Client: What surface of the target does the binder cover?

Consultant: A mostly helical, alanine-rich patch of a BetR domain-containing protein from Actinomycetes. The binder is a nanobody, numbered sequentially along its chain. Structures and binding outcomes here are all computed, with none measured.

Client: These are the starting sequences.

Target: MSLDDRVRSAVAALLHATGETQTELAAALGVSQAQVSRRQSGTAVWSLADCDAVAAHYGIDVLDLVAGPTRASEALPPGRRRTTSRSAVVQEGGAR

Nanobody: EVQLVESGGGLVQAGGSLRLSCVASGIGPLSDVLAWYRQPPGNERDWVATIKDDGTYYADSVKGRFTVSRDNAKNTLYLQMNSLEPEDTATYYCWDIKARIWGQGTLVTVSS

Here is the predicted structure of the unmutated complex.
């Protein structure tokens, strides 16, 4: 698995674990949602400077980000994770 | 070598206003992409606002109440916080995205 693939997958995992959208991440980084979408689709790359910004945004070490989705998810602070207990188990919730 | 220093924090009543500043020391200007983050007591640091050139972006929780701006001549980033709520209580940090440096933070306490 290439470094680009690891970073791309790590970002996807962090978006999932936090419940953030690509639009929200883009706003935080000061880039367009289209730029984030192209990076996530593989049409563009996450630069090294981008990796630092993403890692800072999620409060993780950049080395854990570039290691891939498992390390990045394990490094994510508990308070940044989306709350799953009530939304996941509540019958009205979308996620089951 | 380059340091960011926040100031302007303090104790304010709900409904009040504060203006935070973040000044870069050392040679060279602040980068073109700057952000404010905050860390509530006992919680994780969370995004507040980002400024890139003239574009500004805000977390939903602060939209309409907070305004981020910059003064390049003074090498300073600002956060104007209006209609403050107790939930805005946090240590506020400036973040230079391209230089990859954080400030030391300034505490804002909003009393009810």
């Amino acid at each position: 698995m290439s470094l680009d693939d690891r970073v791309r997958s790590a970002v996807a995992a962090l978006l999932h674990a936090t419940g953030e959208t690509q639009t929200e991440l883009a706003a935080a980084l000061g880039v367009s949602q289209a730029q984030v979408s192209r990076r996530q689709s593989g049409t563009a790359v996450w630069s090294l400077a981008d990796c630092d910004a993403v890692a800072a945004h999620y409060g993780i070490d950049v080395l854990d980000l570039v290691a891939g989705p498992t390390r990045a998810s394990e490094a994510l602070p508990p308070g940044r994770r989306r709350t799953t207990s009530r939304s996941a188990v509540v019958q009205e919730g979308g996620a089951r | 070598e380059v340091q960011l220093v926040e100031s302007g924090g303090g104790l304010v009543q709900a409904g009040g206003s504060l203006r935070l500043s973040c000044v870069a020391s050392g040679i060279g200007p602040l980068s073109d992409v700057l952000a404010w983050y905050r860390q509530p007591p006992g919680n994780e640091r969370d995004w507040v606002a980002t400024i890139k050139d003239d574009g500004t972006y805000y977390a939903d929780s602060v939209k309409g109440r907070f305004t981020v701006s910059r003064d390049n001549a003074k090498n300073t980033l600002y956060l104007q916080m209006n209609s403050l709520e107790p939930e805005d209580t946090a240590t506020y940090y400036c973040w230079d995205i391209k230089a990859r440096i954080w400030g030391q933070g300034t505490l804002v306490t909003v009393s009810s």

How do they meet?

Consultant: The nanobody's CDR2 lies against target Ala27 and Ala28, while CDR3 reaches target Leu29, Asp52 and Ala56. Framework residues cover more of the site, including target His57. This design is the first baseline.

Client: What does T50Y do?

Consultant: Binder Thr50, in CDR2, rests against target Ala28 and hydrogen-bonds to its backbone. The change brings a large predicted loss. No reliable complex emerges, probably because a ring is too bulky for a spot so close to the target backbone.

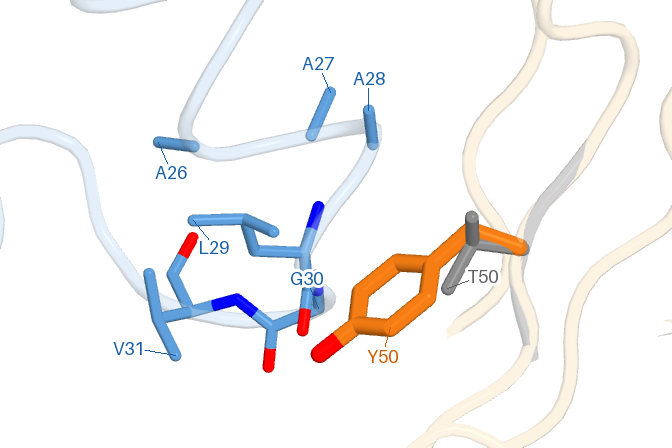
T50Y overlaid on the baseline pose near target Ala28, with the old side chain gray, the new one orange and target residues blue. In every panel, a dashed line is a polar contact in that particular model; the text counts only contacts that most of the models share.

Client: And I97F?

Consultant: Binder Ile97, in CDR3, leans on target Leu29. Predicted affinity rises, making this variant the baseline. Phenylalanine touches both Leu29 and Ala53 of the target, and binder Tyr57 gains contact with target Gly30. The broader ring seems to bridge two nonpolar spots.

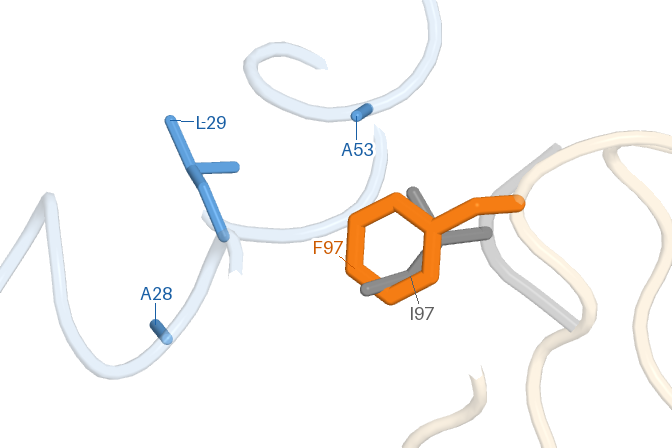
I97F beside target Ala28, Leu29 and Ala53.

Client: What about K52Q, W95K and R100N together?

Consultant: Binder Lys52, in CDR2, grazes target Gly30. In CDR3, Trp95 covers target Ala56, while Arg100 touches target Ala49 and forms a salt bridge with Asp52. The calculation strongly disfavors this variant, leaving its placement uncertain. Losing the ring and the salt bridge could each matter, but their effects are inseparable here.

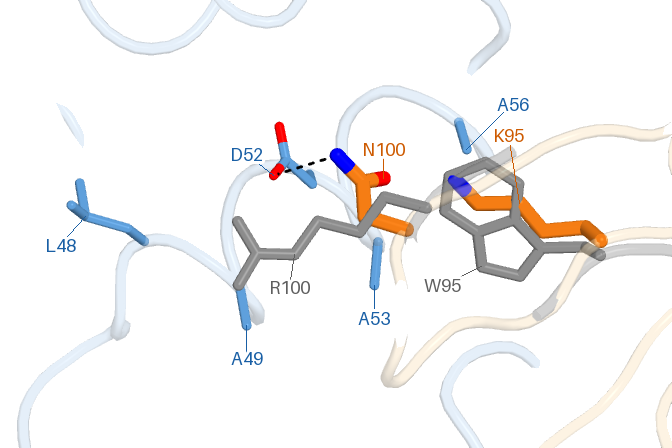
R100N and W95K near target Ala49, Asp52 and Ala56.

Client: How does Y57K fare?

Consultant: Binder Tyr57, in CDR2, lies across target Ala27 and Gly30. Predicted affinity falls sharply, and no dependable binding mode remains. Alanine and glycine offer a shallow surface, which presumably suits a flat ring better than a flexible, charged chain.

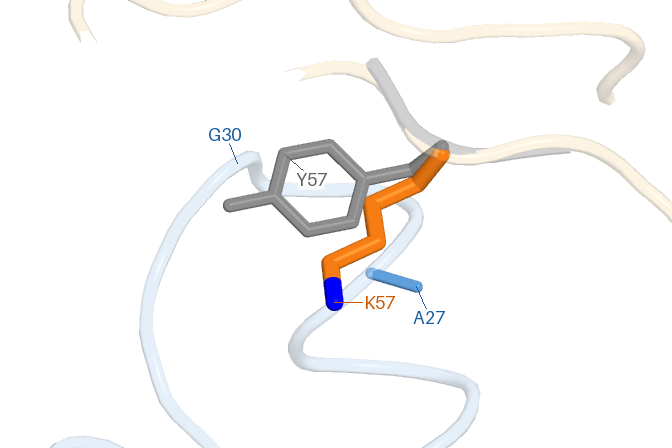
Y57K overlaid on the baseline pose at target Ala27 and Gly30.

Client: Suppose T50S, Y57R and F97W are combined?

Consultant: Binder Thr50 holds target Ala28, Tyr57 covers Ala27 and Gly30, and Phe97 spans Leu29 and Ala53. The result is a large predicted loss, without a trustworthy complex. Serine lacks a methyl, arginine adds charge and tryptophan adds bulk, and any could be responsible.

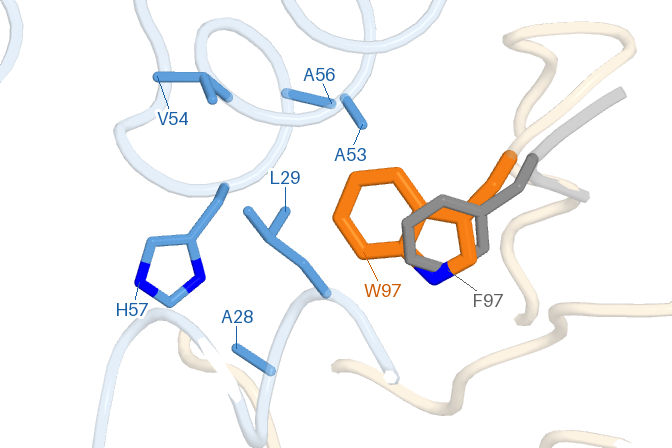
F97W overlaid on the baseline pose near target Leu29, Ala53 and His57.

Client: What happens with R100V?

Consultant: Binder Arg100 touches target Ala49 and pairs with Asp52. Valine is expected to reduce affinity greatly. The prediction no longer settles on a pose, which suggests that arginine's reach and charge help anchor CDR3.

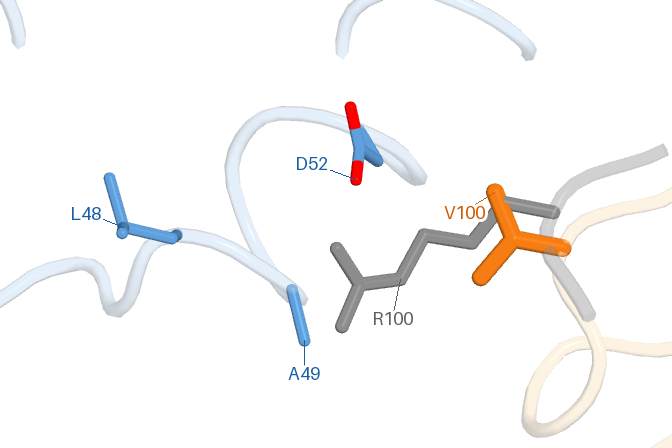
R100V near target Leu48, Ala49 and Asp52.

Client: And V33L?

Consultant: Binder Val33, in CDR1, just brushes target Leu29. This is a predicted gain, and Leu33 joins the baseline. It reaches target Gly30 as well as Leu29, though both contacts are faint. The longer chain may fill a little space, but the contacts explain little.

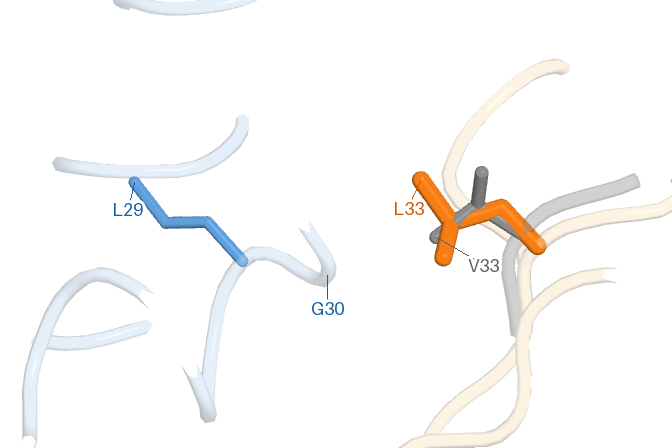
V33L beside target Leu29 and Gly30.

Client: What of L33I, K52A and F97I?

Consultant: Binder Leu33 and Lys52 skim the target around Gly30, while Phe97 meets Leu29 and Ala53. Predicted affinity drops steeply, and the binder cannot be placed with confidence. Ile97 is compatible with the starting complex, so its return alone seems an incomplete explanation.

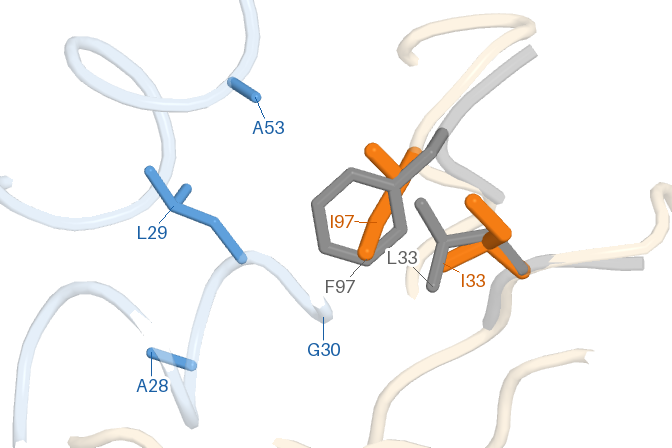
F97I and L33I overlaid on the baseline pose near target Leu29, Gly30 and Ala53.

Client: How about F97N alone?

Consultant: The binder's ring sits between target Leu29 and Ala53. Asparagine is heavily disfavored by the calculation and yields no convincing complex. A small polar amide is probably a poor partner for those hydrocarbon side chains.

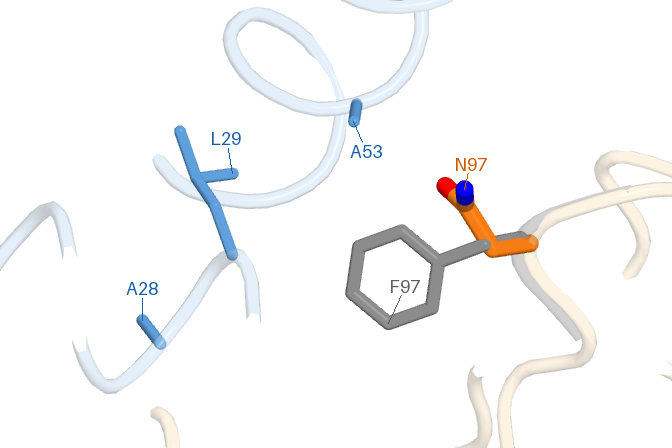
F97N overlaid on the baseline pose near target Leu29 and Ala53.

Client: What do K52R, G55K and W95Y do together?

Consultant: Binder Lys52 grazes target Gly30, Gly55 in CDR2 has no steady contact, and Trp95 covers target Ala56. The variant is expected to enhance affinity, and all three changes enter the baseline. Arg52 hydrogen-bonds to the Gly30 backbone, Tyr95 still covers Ala56, and Lys55 makes no lasting contact. Meanwhile, binder Phe97 loses its close contact with target Leu29, as does Arg100 with Ala49. The new hydrogen bond is a plausible contributor, but no change is isolated.

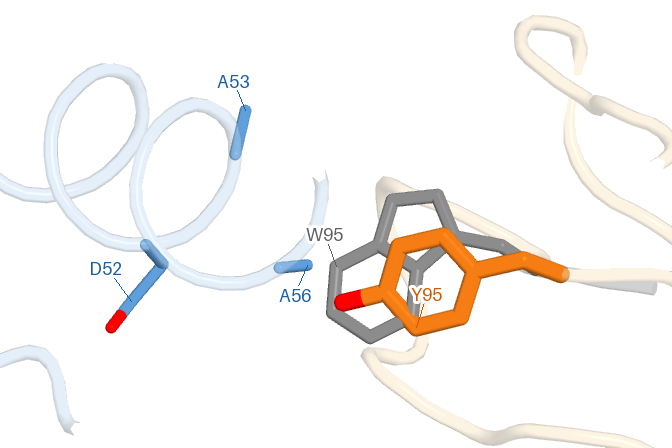
W95Y near target Asp52, Ala53 and Ala56.

Client: Then what about F97L?

Consultant: Binder Phe97 now rests on target Ala53. Leucine gives a predicted loss, even though it touches both Leu29 and Ala53, and binder Arg100 regains target Ala49. The contacts do not explain this; perhaps the rigid ring simply fits better.

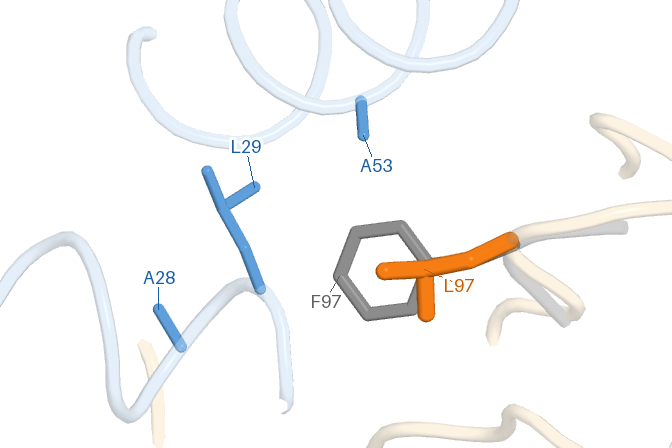
F97L beside target Leu29 and Ala53.

Client: And Y95F?

Consultant: Binder Tyr95 lies against target Ala56. Predicted affinity falls. Phenylalanine keeps that contact, but binder Trp102 loses its own with Ala56. The hydroxyl may help position the neighboring side chains, although no hydrogen bond from it to the target appears.

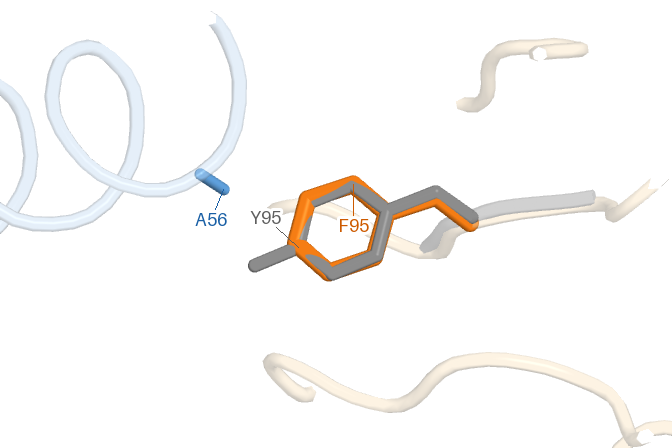
Y95F beside target Ala56.

Client: How does the combination of T50L, Y57F and F97N fare?

Consultant: Binder Thr50 bonds to target Ala28, Tyr57 covers Ala27 and Gly30, and Phe97 meets Ala53. The calculation strongly disfavors it and gives no reliable arrangement. F97N alone has that effect on an earlier baseline, so the other changes cannot be judged.

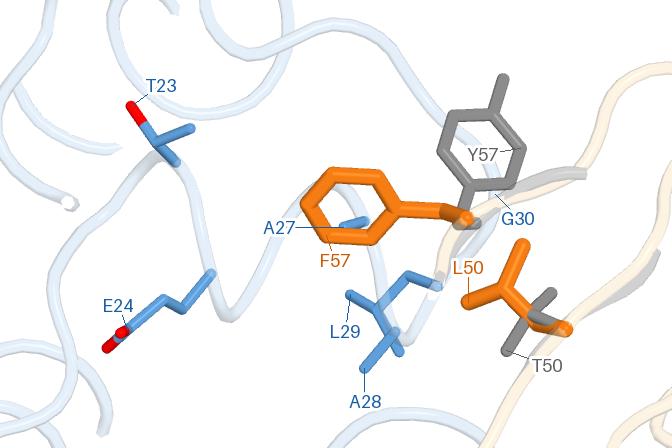
T50L and Y57F overlaid on the baseline pose near target Ala27, Ala28 and Gly30.

Client: What does T50F do?

Consultant: It replaces the binder threonine that touches and hydrogen-bonds to target Ala28. A large predicted loss follows, with the pose unresolved. As with tyrosine, the ring likely crowds the site while removing the short-reaching hydroxyl.

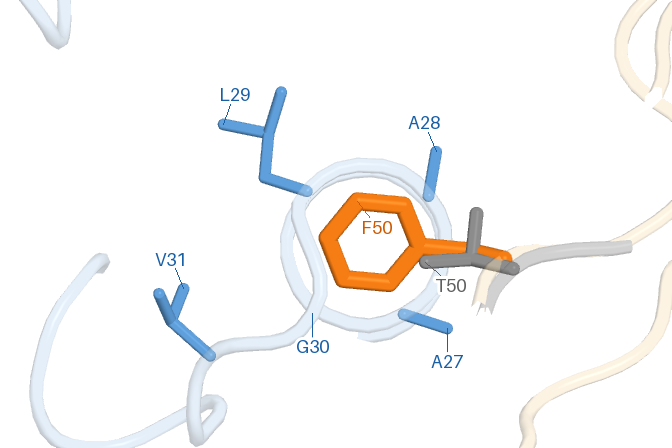
T50F overlaid on the baseline pose near target Ala27, Ala28 and Leu29.

Client: And Y57D?

Consultant: Binder Tyr57 covers target Ala27 and Gly30. Aspartate is expected to reduce affinity severely, and no credible complex forms. Since both charges fare badly here, the missing ring is a likely common cause.

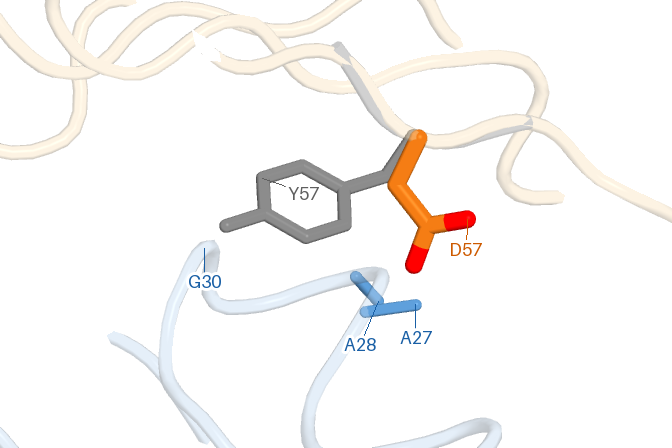
Y57D overlaid on the baseline pose near target Ala27 and Gly30.

Client: What about F97S?

Consultant: Binder Phe97 presses against target Ala53. With serine, predicted affinity falls a long way. The new residue hardly reaches Ala53, and binder Trp102 loses target Ala56, suggesting that the ring also supports the surrounding fit.

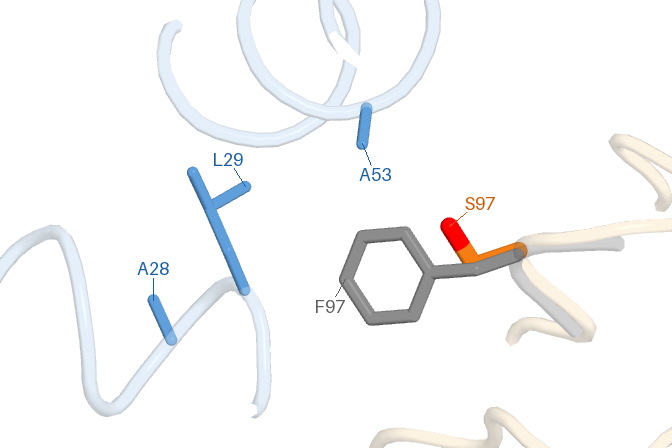
F97S near target Leu29 and Ala53.

Client: And F97K?

Consultant: This replaces the same binder ring on target Ala53, and the predicted loss is large. Lysine only skims target Ala28, Leu29 and Ala53. Binder Arg100 regains target Ala49, but Thr50 no longer sits snugly against Ala28. Length apparently cannot replace a broad nonpolar face, and the charge has no partner.

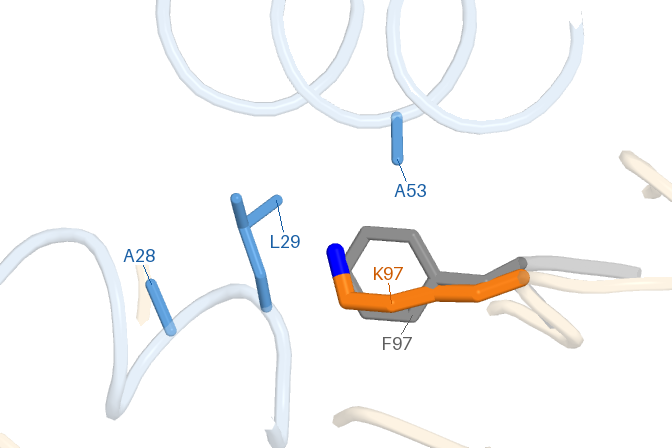
F97K near target Ala28, Leu29 and Ala53.

Client: How do Y95W, F97Y and R100F work together?

Consultant: Binder Tyr95 covers target Ala56, Phe97 meets Ala53, and Arg100 pairs with Asp52. The variant is strongly disfavored by the calculation. Trp95 keeps Ala56, and Tyr97 keeps Ala53 while adding a hydrogen bond to the target's Ala28 backbone. However, Phe100 only brushes Asp52, and binder Trp102 loses Ala56. The missing salt bridge is a reasonable suspect given R100V, though the changes are not separated.

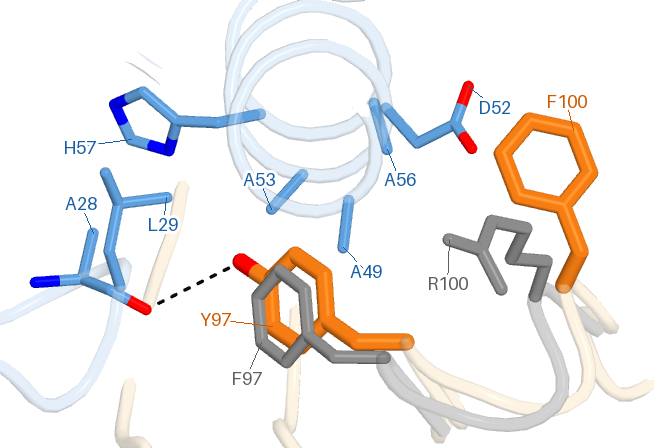
F97Y and R100F near target Ala28, Asp52 and Ala53.

Client: What happens with L33S, R52Y and Y95F?

Consultant: Binder Leu33 brushes target Leu29 and Gly30, Arg52 bonds to the Gly30 backbone, and Tyr95 covers Ala56. Predicted affinity falls sharply, and the pose becomes uncertain. Y95F alone gives a milder loss, so the changes near Gly30 probably add to it.

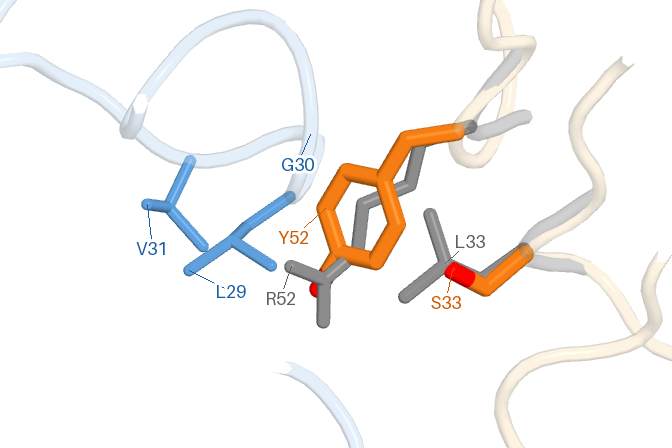
R52Y and L33S overlaid on the baseline pose near target Leu29, Gly30 and Val31.

Client: Which design comes out best overall?

Consultant: The one carrying V33L, K52R, G55K, W95Y and I97F. It shows a large predicted gain over the start, with a confidently modelled interface.

Its sequence is: EVQLVESGGGLVQAGGSLRLSCVASGIGPLSDLLAWYRQPPGNERDWVATIRDDKTYYADSVKGRFTVSRDNAKNTLYLQMNSLEPEDTATYYCYDFKARIWGQGTLVTVSS

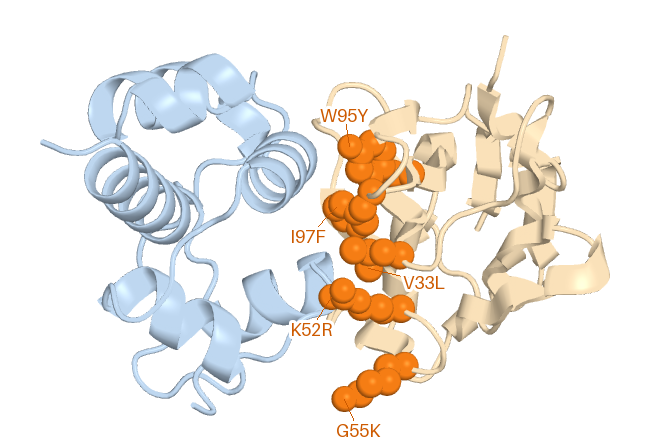
The whole final complex, with the target pale blue, the binder pale orange and the side chains from V33L, K52R, G55K, W95Y and I97F as orange spheres.

Client: So what does this target want from a binder?

Consultant: The predictions favor rings over its alanines: binder Tyr57 on target Ala27 and Gly30, Phe97 on Ala53, and Tyr95 on Ala56. They also favor well-placed polar anchors, with small Thr50 at the target's Ala28 backbone and Arg100 at Asp52. Leucine is preferred to valine at binder position 33. Arg52, bonded to the Gly30 backbone, is supported only as part of a combination, as is Lys55.

The framework contacts persist but are untested: binder Tyr37 on target His57, Trp47 on Ala27, Ala28 and His57, Trp102 on Ala56, and Glu44 on Pro77, Gly79 and Arg80. Binder Asp60 remains near the like-charged target Glu24, also untested.

The calculations argue against rings at binder position 50, charges at 57, small polar or charged residues at 97, and giving up the salt bridge at 100. Even the similar-looking F97L and Y95F lower predicted affinity, so the exact side chain matters as well as its class.